Biochemist: The target is a DUF2141 domain-containing protein from Sphingomonas: MAGERDAAAPAAQGLMRRVGLLLAALLAVAAAPPPSGPEPGTDEGRCRPGDNSPTIEVSVEGLKDRTGVLRLELYSSDPKDFLAGDKDLLAAGKTFRRVVEAPLASGPVKLCLRAPAPGTYALALIHDRDNKRSFSIWHDGVGFAGNPPVTHGKPPPDKARITIGNGQTQTVIIMNYMRGLFTFGPVGGK

The starting minibinder has 63 residues: EDFEKMNDNFDFSKQSLEQLEDNLRRTVGLQDMLAPDVDKNGPDYKFYLKVVKKLEEAIKKKQ

Predicted starting complex, target first:
């Protein structure tokens, strides 16, 4: 009397396992989420009254407009660190600092960044015109210490350096944008 | 969002082969340098691919 069901279970189990694996593989194709959370390096990069740390004052010239935010980014002089991922640099105990400020609606635009010590660093300034925390080569601007040409890629690391002592070091960064489809450089450049 | 404002410069027919090749190198270099982590499903990357494709087609016509 009583029907034993043991013989039918192995075939049904095998089919259900294959279906489950296929569904799990489909879930692995999800698109990456947008960036969120606090911007790395901003607490370290903030200039503070009464702090004796070395600072860099950047005068920003050649802004295409005054929308969005400016991101001033400090790297070590090591060529491998230049423009590397901010979270990766910080997790590895390497130098990365950032200042994020909206440009003033009018008048001179200046940023202050607090450096960890006197020395030589690489310095980049991003104009993120819609505050997306990502860079568009079509719409956003970039400048570097020393104002090297930015024509076919990032400047050589030794051309984007600043050497700072104790106290405040002042420098000028001239912004570069895509002007027309194939000209990347300062607004109004000749 | 601002992509439509840049479309007026798509006429490549008057560029020399040397100019087209230089513009291809520039476009690729800027993308790799400044936006290596771009969302490849996003409009910035899709426009980048469109520009590269048009440059490659124009180069092929002049070879």
């Amino acid at each position: 009397m009583a029907g034993e069901r043991d013989a039918a279970a192995p075939a049904a189990q095998g089919l259900m396992r294959r279906v489950g694996l296929l569904l799990a593989a489909l879930l692995a194709v999800a698109a990456a989420p947008p960036p969120s959370g606090p911007e790395p390096g901003t607490d370290e990069g903030r200039c503070r009254p009464g702090d004796n740390s070395p600072t860099i004052e950047v005068s920003v010239e050649g802004l295409k407009d005054r929308t969005g935010v400016l991101r001033l980014e400090l790297y070590s002089s090591d060529p491998k660190d230049f423009l590397a991922g901010d979270k990766d640099l910080l997790a590895a105990g390497k130098t990365f600092r950032r200042v994020v400020e909206a440009p003033l609606a009018s008048g001179p635009v200046k940023l202050c960044l607090r450096a960890p010590a006197p020395g030589t660093y690489a310095l980049a300034l991003i104009h993120d015109r819609d505050n997306k925390r990502s860079f568009s080569i079509w719409h956003d601007g970039v400048g570097f210490a020393g104002n090297p040409p930015v024509t076919h890629g990032k400047p050589p690391p030794d051309k984007a350096r600043i050497t700072i002592g104790n106290g405040q070091t002042q420098t000028v960064i001239i912004m570069n944008y895509m002007r027309g489809l194939f000209t990347f450089g300062p607004v109004g450049g000749k | 969002e601002d992509f439509e404002k840049m479309n007026d410069n798509f006429d490549f027919s008057k560029q020399s082969l040397e100019q087209l090749e230089d513009n291809l190198r520039r476009t690729v270099g800027l993308q790799d340098m400044l936006a290596p982590d771009v969302d490849k499903n996003g409009p910035d990357y899709k426009f980048y691919l469109k520009v590269v494709k048009k440059l490659e087609e124009a180069i092929k016509k002049k070879q």

Where does it sit?

Structural biologist: Its three helices and connecting loops meet a site made largely of target loops, including Ile137, Trp138, His152, Leu181 and Phe182. All structures and outcomes here are computed predictions, not measurements.

Biochemist: What does Tyr48→Val do in the binder's third helix?

Structural biologist: It is predicted to destabilize the complex greatly. Tyr48 rests against target Trp138, and valine may be too short to replace it, but this design cannot be placed reliably, so its contacts are unknown.

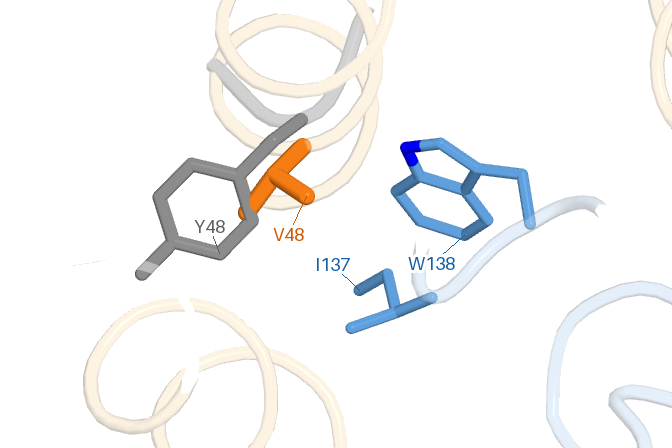
Tyr48→Val overlaid on the earlier pose near target Ile137 and Trp138, with the old side chain gray, the new orange and target residues blue. Here and below, any dashes link polar atoms that lie close in one sampled model; a bond that most other predictions lack is treated as absent in the text.

Biochemist: And Leu30→Val, in the second helix?

Structural biologist: The modelled interface deteriorates. Valine keeps leucine's contacts with target Ile137 and Phe184 and adds Gly153, but binder Arg26 and Val51 lose contacts with target Phe182. The shorter side chain may make the helix settle differently.

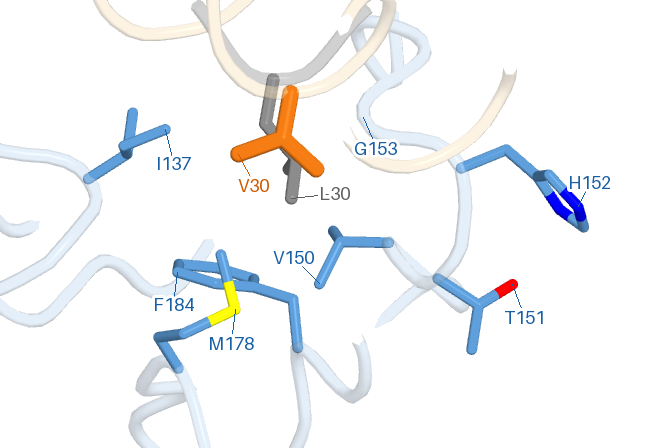
Leu30→Val near target Ile137, Gly153 and Phe184.

Biochemist: What about Phe3→Tyr, in the first helix?

Structural biologist: It is predicted to improve binding, so this design becomes the parent sequence for further substitutions. The ring still lies against target Trp138 and His139, and a new hydrogen bond to His139 probably contributes.

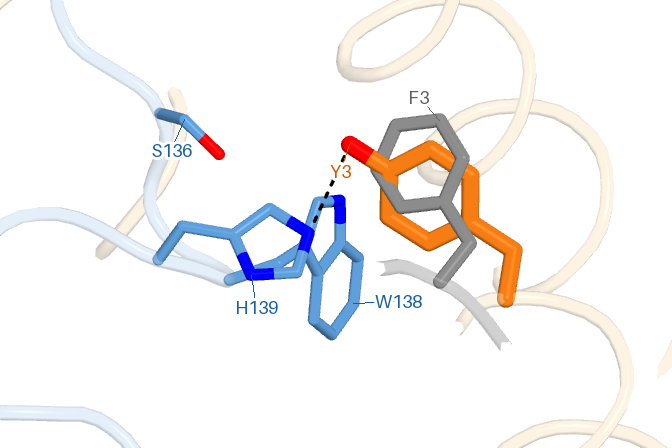
Phe3→Tyr near target Trp138 and His139.

Biochemist: How does Tyr48→Phe compare with that parent sequence?

Structural biologist: Predicted binding is about the same, so tyrosine stays. Either ring contacts target Trp138, suggesting that the hydroxyl is dispensable and that valine lacks the necessary bulk.

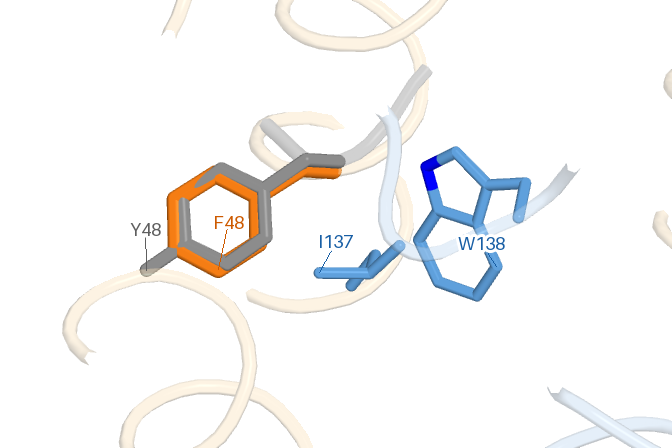
Tyr48→Phe beside target Ile137 and Trp138.

Biochemist: And Asp22→Gly, in the second helix?

Structural biologist: That is expected to hurt. Aspartate hydrogen-bonds to target His152, whereas glycine makes no lasting contact, and the binder shifts. Both the missing bond and glycine's tendency to loosen helices could contribute.

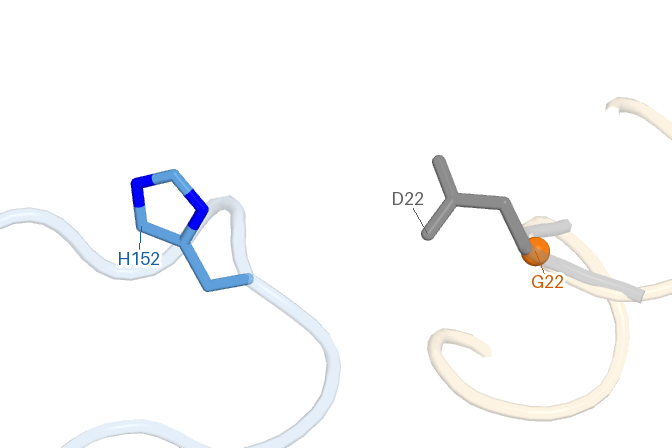
Asp22→Gly beside target His152.

Biochemist: What happens with Phe47→Leu, in the third helix?

Structural biologist: The modelled interface improves, making this the parent sequence. Leucine keeps the contact with target Trp138 but gives up Leu181, and binder Tyr48 leaves Trp138. Binder Glu1 gains a salt bridge to target Lys64, while Tyr3 switches its hydrogen bond from target His139 to the Met178 backbone. A smaller side chain may let the first helix seat better.

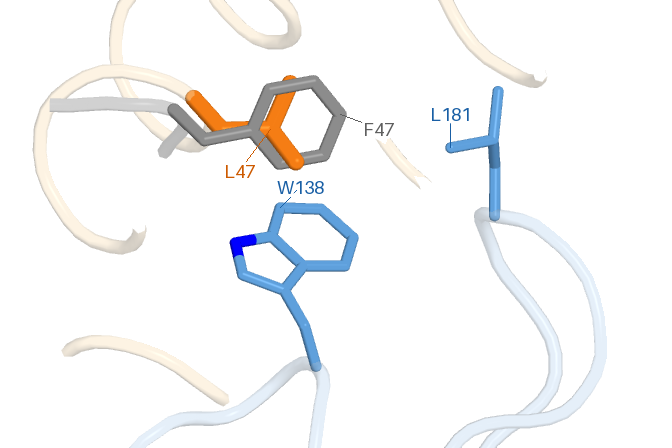
Phe47→Leu near target Trp138 and Leu181.

Biochemist: What does Leu30→Trp do on that background?

Structural biologist: Predicted binding hardly changes, and leucine stays. Tryptophan retains target Phe184, trades Ile137 and Gly153 for neighbours including Met178 and Phe182, and hydrogen-bonds to the backbone of Val150 and Thr151. This patch apparently accommodates extra bulk without rewarding it.

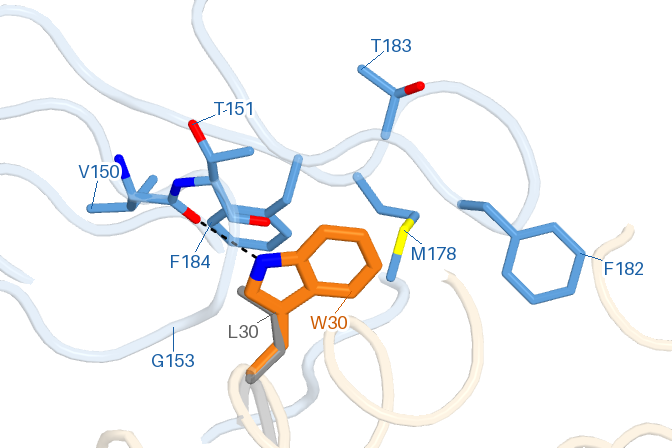
Leu30→Trp among target Val150, Thr151, Met178, Phe182 and Phe184.

Biochemist: And Arg25→Asp, in the second helix?

Structural biologist: It is expected to be neutral and is not kept. Both residues only graze target His152, which may be why reversing the charge matters so little.

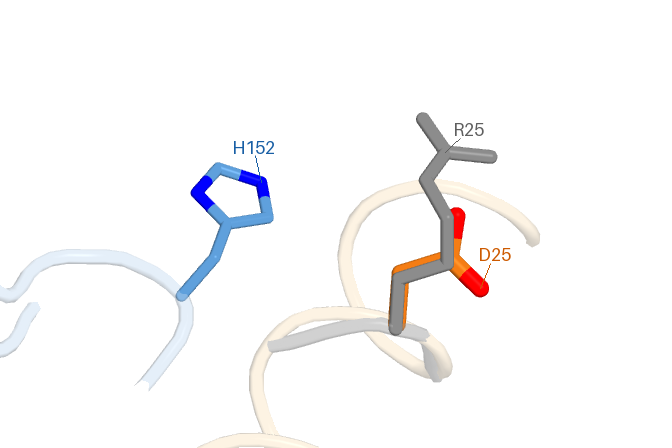
Arg25→Asp near target His152.

Biochemist: How about Leu47→Ala?

Structural biologist: This design is expected to be a weaker binder. Alanine still touches target Trp138, and binder Tyr48 regains its contact there, but a methyl group presumably covers less of the ring. Leucine's intermediate size seems to suit this position.

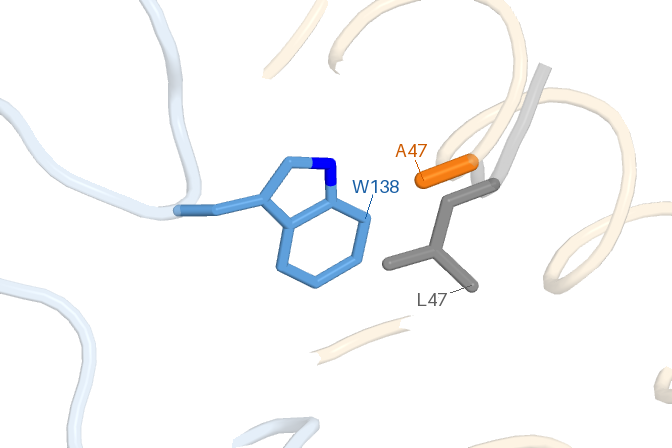
Leu47→Ala beside target Trp138.

Biochemist: What about Val51→Gln, one helical turn along?

Structural biologist: The modelled interface is comparable, so valine remains. Glutamine preserves the contacts with target Trp138 and Phe182 and adds a hydrogen bond to the Leu181 backbone. The cost of stripping water from its amide may cancel that gain.

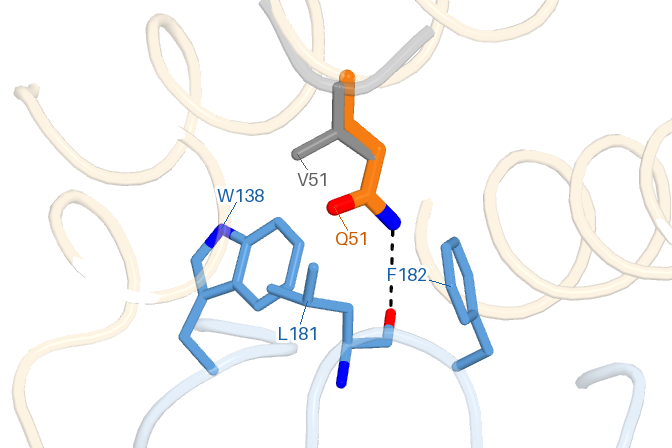
Val51→Gln near target Trp138, Leu181 and Phe182.

Biochemist: And Met6→Gln, in the first helix?

Structural biologist: Little change in binding is predicted, and methionine stays. It lies against target Gly180 and Leu181, which glutamine merely brushes, so this packing appears to contribute little.

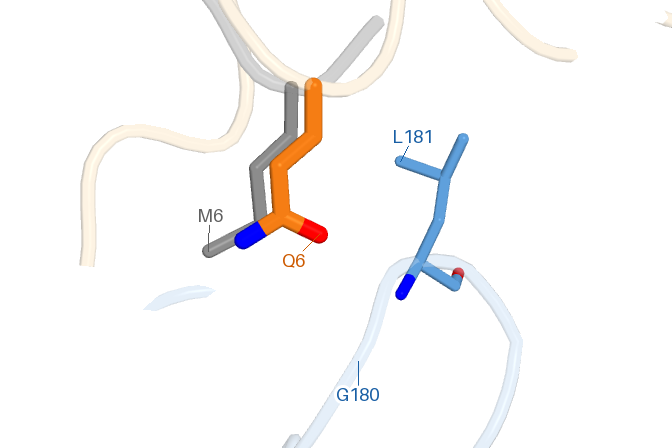
Met6→Gln beside target Gly180 and Leu181.

Biochemist: What does Asp37→Glu do, in the loop after the second helix?

Structural biologist: Predicted stability holds level, leaving the parent sequence unchanged. Both residues form a backbone hydrogen bond with target Phe135. The longer glutamate also reaches target Ile126 and forms a salt bridge with Arg98, yet remains near negatively charged Glu73. The contacts do not clearly explain the lack of benefit.

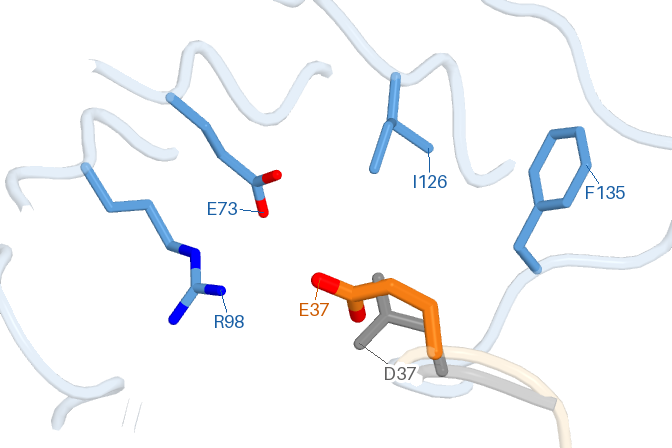
Asp37→Glu among target Glu73, Arg98, Ile126 and Phe135.

Biochemist: And Thr27→Trp, in the second helix?

Structural biologist: It is predicted to impair binding severely. Threonine scarcely reaches target Ile137 and Phe182, while tryptophan presses against both, plus Trp138, Met178 and Leu181. Binder Tyr3 and Met6 lose contact with target Gly180, and Met6 with Leu181, so the large ring may crowd out the first helix.

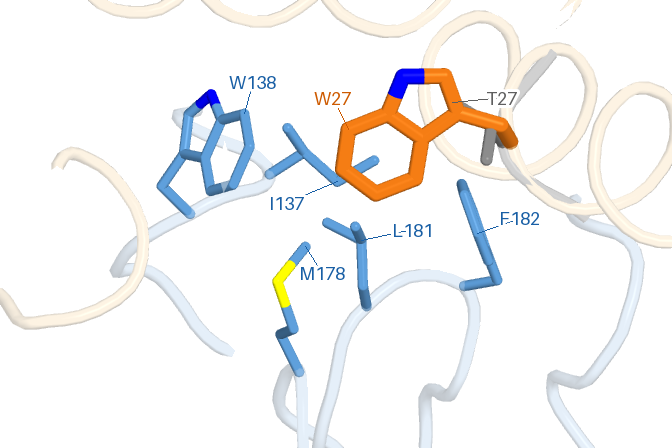
Thr27→Trp among target Ile137, Trp138, Met178, Leu181 and Phe182.

Biochemist: What about its neighbour, Arg26→Asp?

Structural biologist: Binding is expected to be similar, and arginine stays. Aspartate gives up arginine's packing and hydrogen bond with target Phe182, but bonds to target His152 as binder Asp22 lets go. One acidic partner for that histidine may be enough.

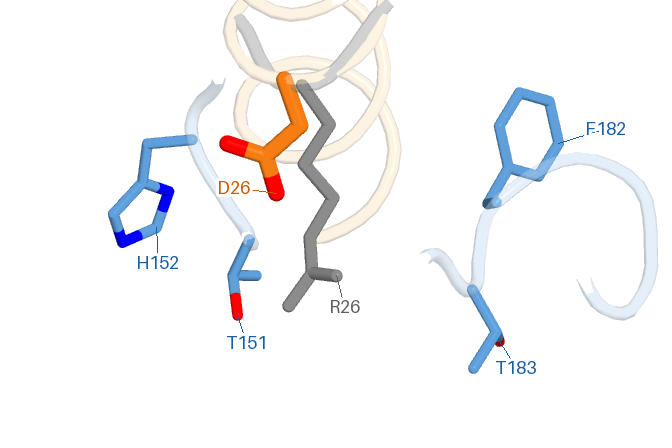
Arg26→Asp near target His152 and Phe182.

Biochemist: And Tyr3→Val?

Structural biologist: That is predicted to destabilize the complex. Tyrosine spans target Trp138, His139, Met178 and Gly180, whereas valine reaches only Trp138. Losing that coverage and the hydrogen bond to the Met178 backbone is the likely cause.

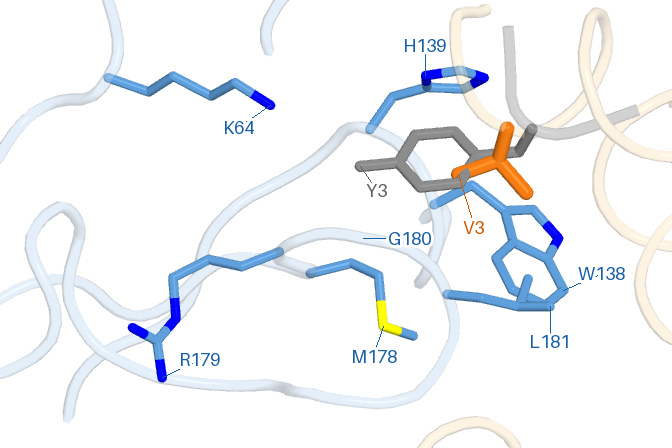
Tyr3→Val near target Trp138, His139, Met178 and Gly180.

Biochemist: Which design is best overall?

Structural biologist: The one carrying Phe3→Tyr and Phe47→Leu, expected to be a much stronger binder than the start, with a confidently modelled interface: EDYEKMNDNFDFSKQSLEQLEDNLRRTVGLQDMLAPDVDKNGPDYKLYLKVVKKLEEAIKKKQ

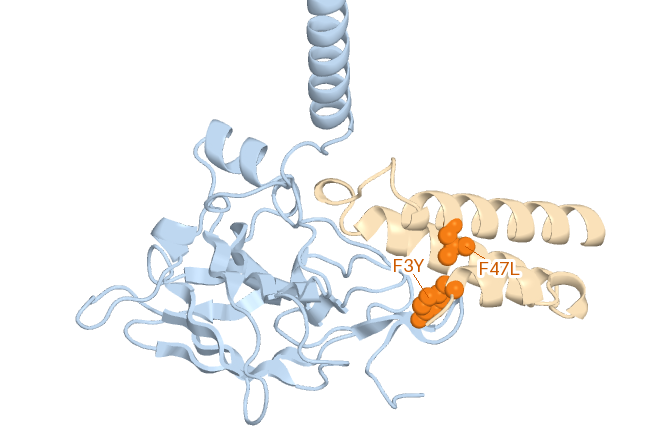
The final complex, with the target pale blue, the binder pale orange and its substituted Tyr3 and Leu47 side chains as orange spheres.

Biochemist: So what does this target want from a binder?

Structural biologist: The predictions favor well-sized hydrophobic side chains around target Trp138, Phe182 and Phe184, supported by hydrogen bonds. On the binder, that means tyrosine at 3, a medium-sized leucine at 47, leucine or the bulkier tryptophan at 30, and a partner for target His152, such as Asp22. An aromatic ring at 48 is favored too, at least alongside Phe47.

They disfavor valine at 3, 30 or 48, alanine at 47, glycine at 22 and tryptophan at 27. Positions 6, 25, 26, 37 and 51 tolerate the substitutions tried, and added contacts alone do not guarantee better predicted binding.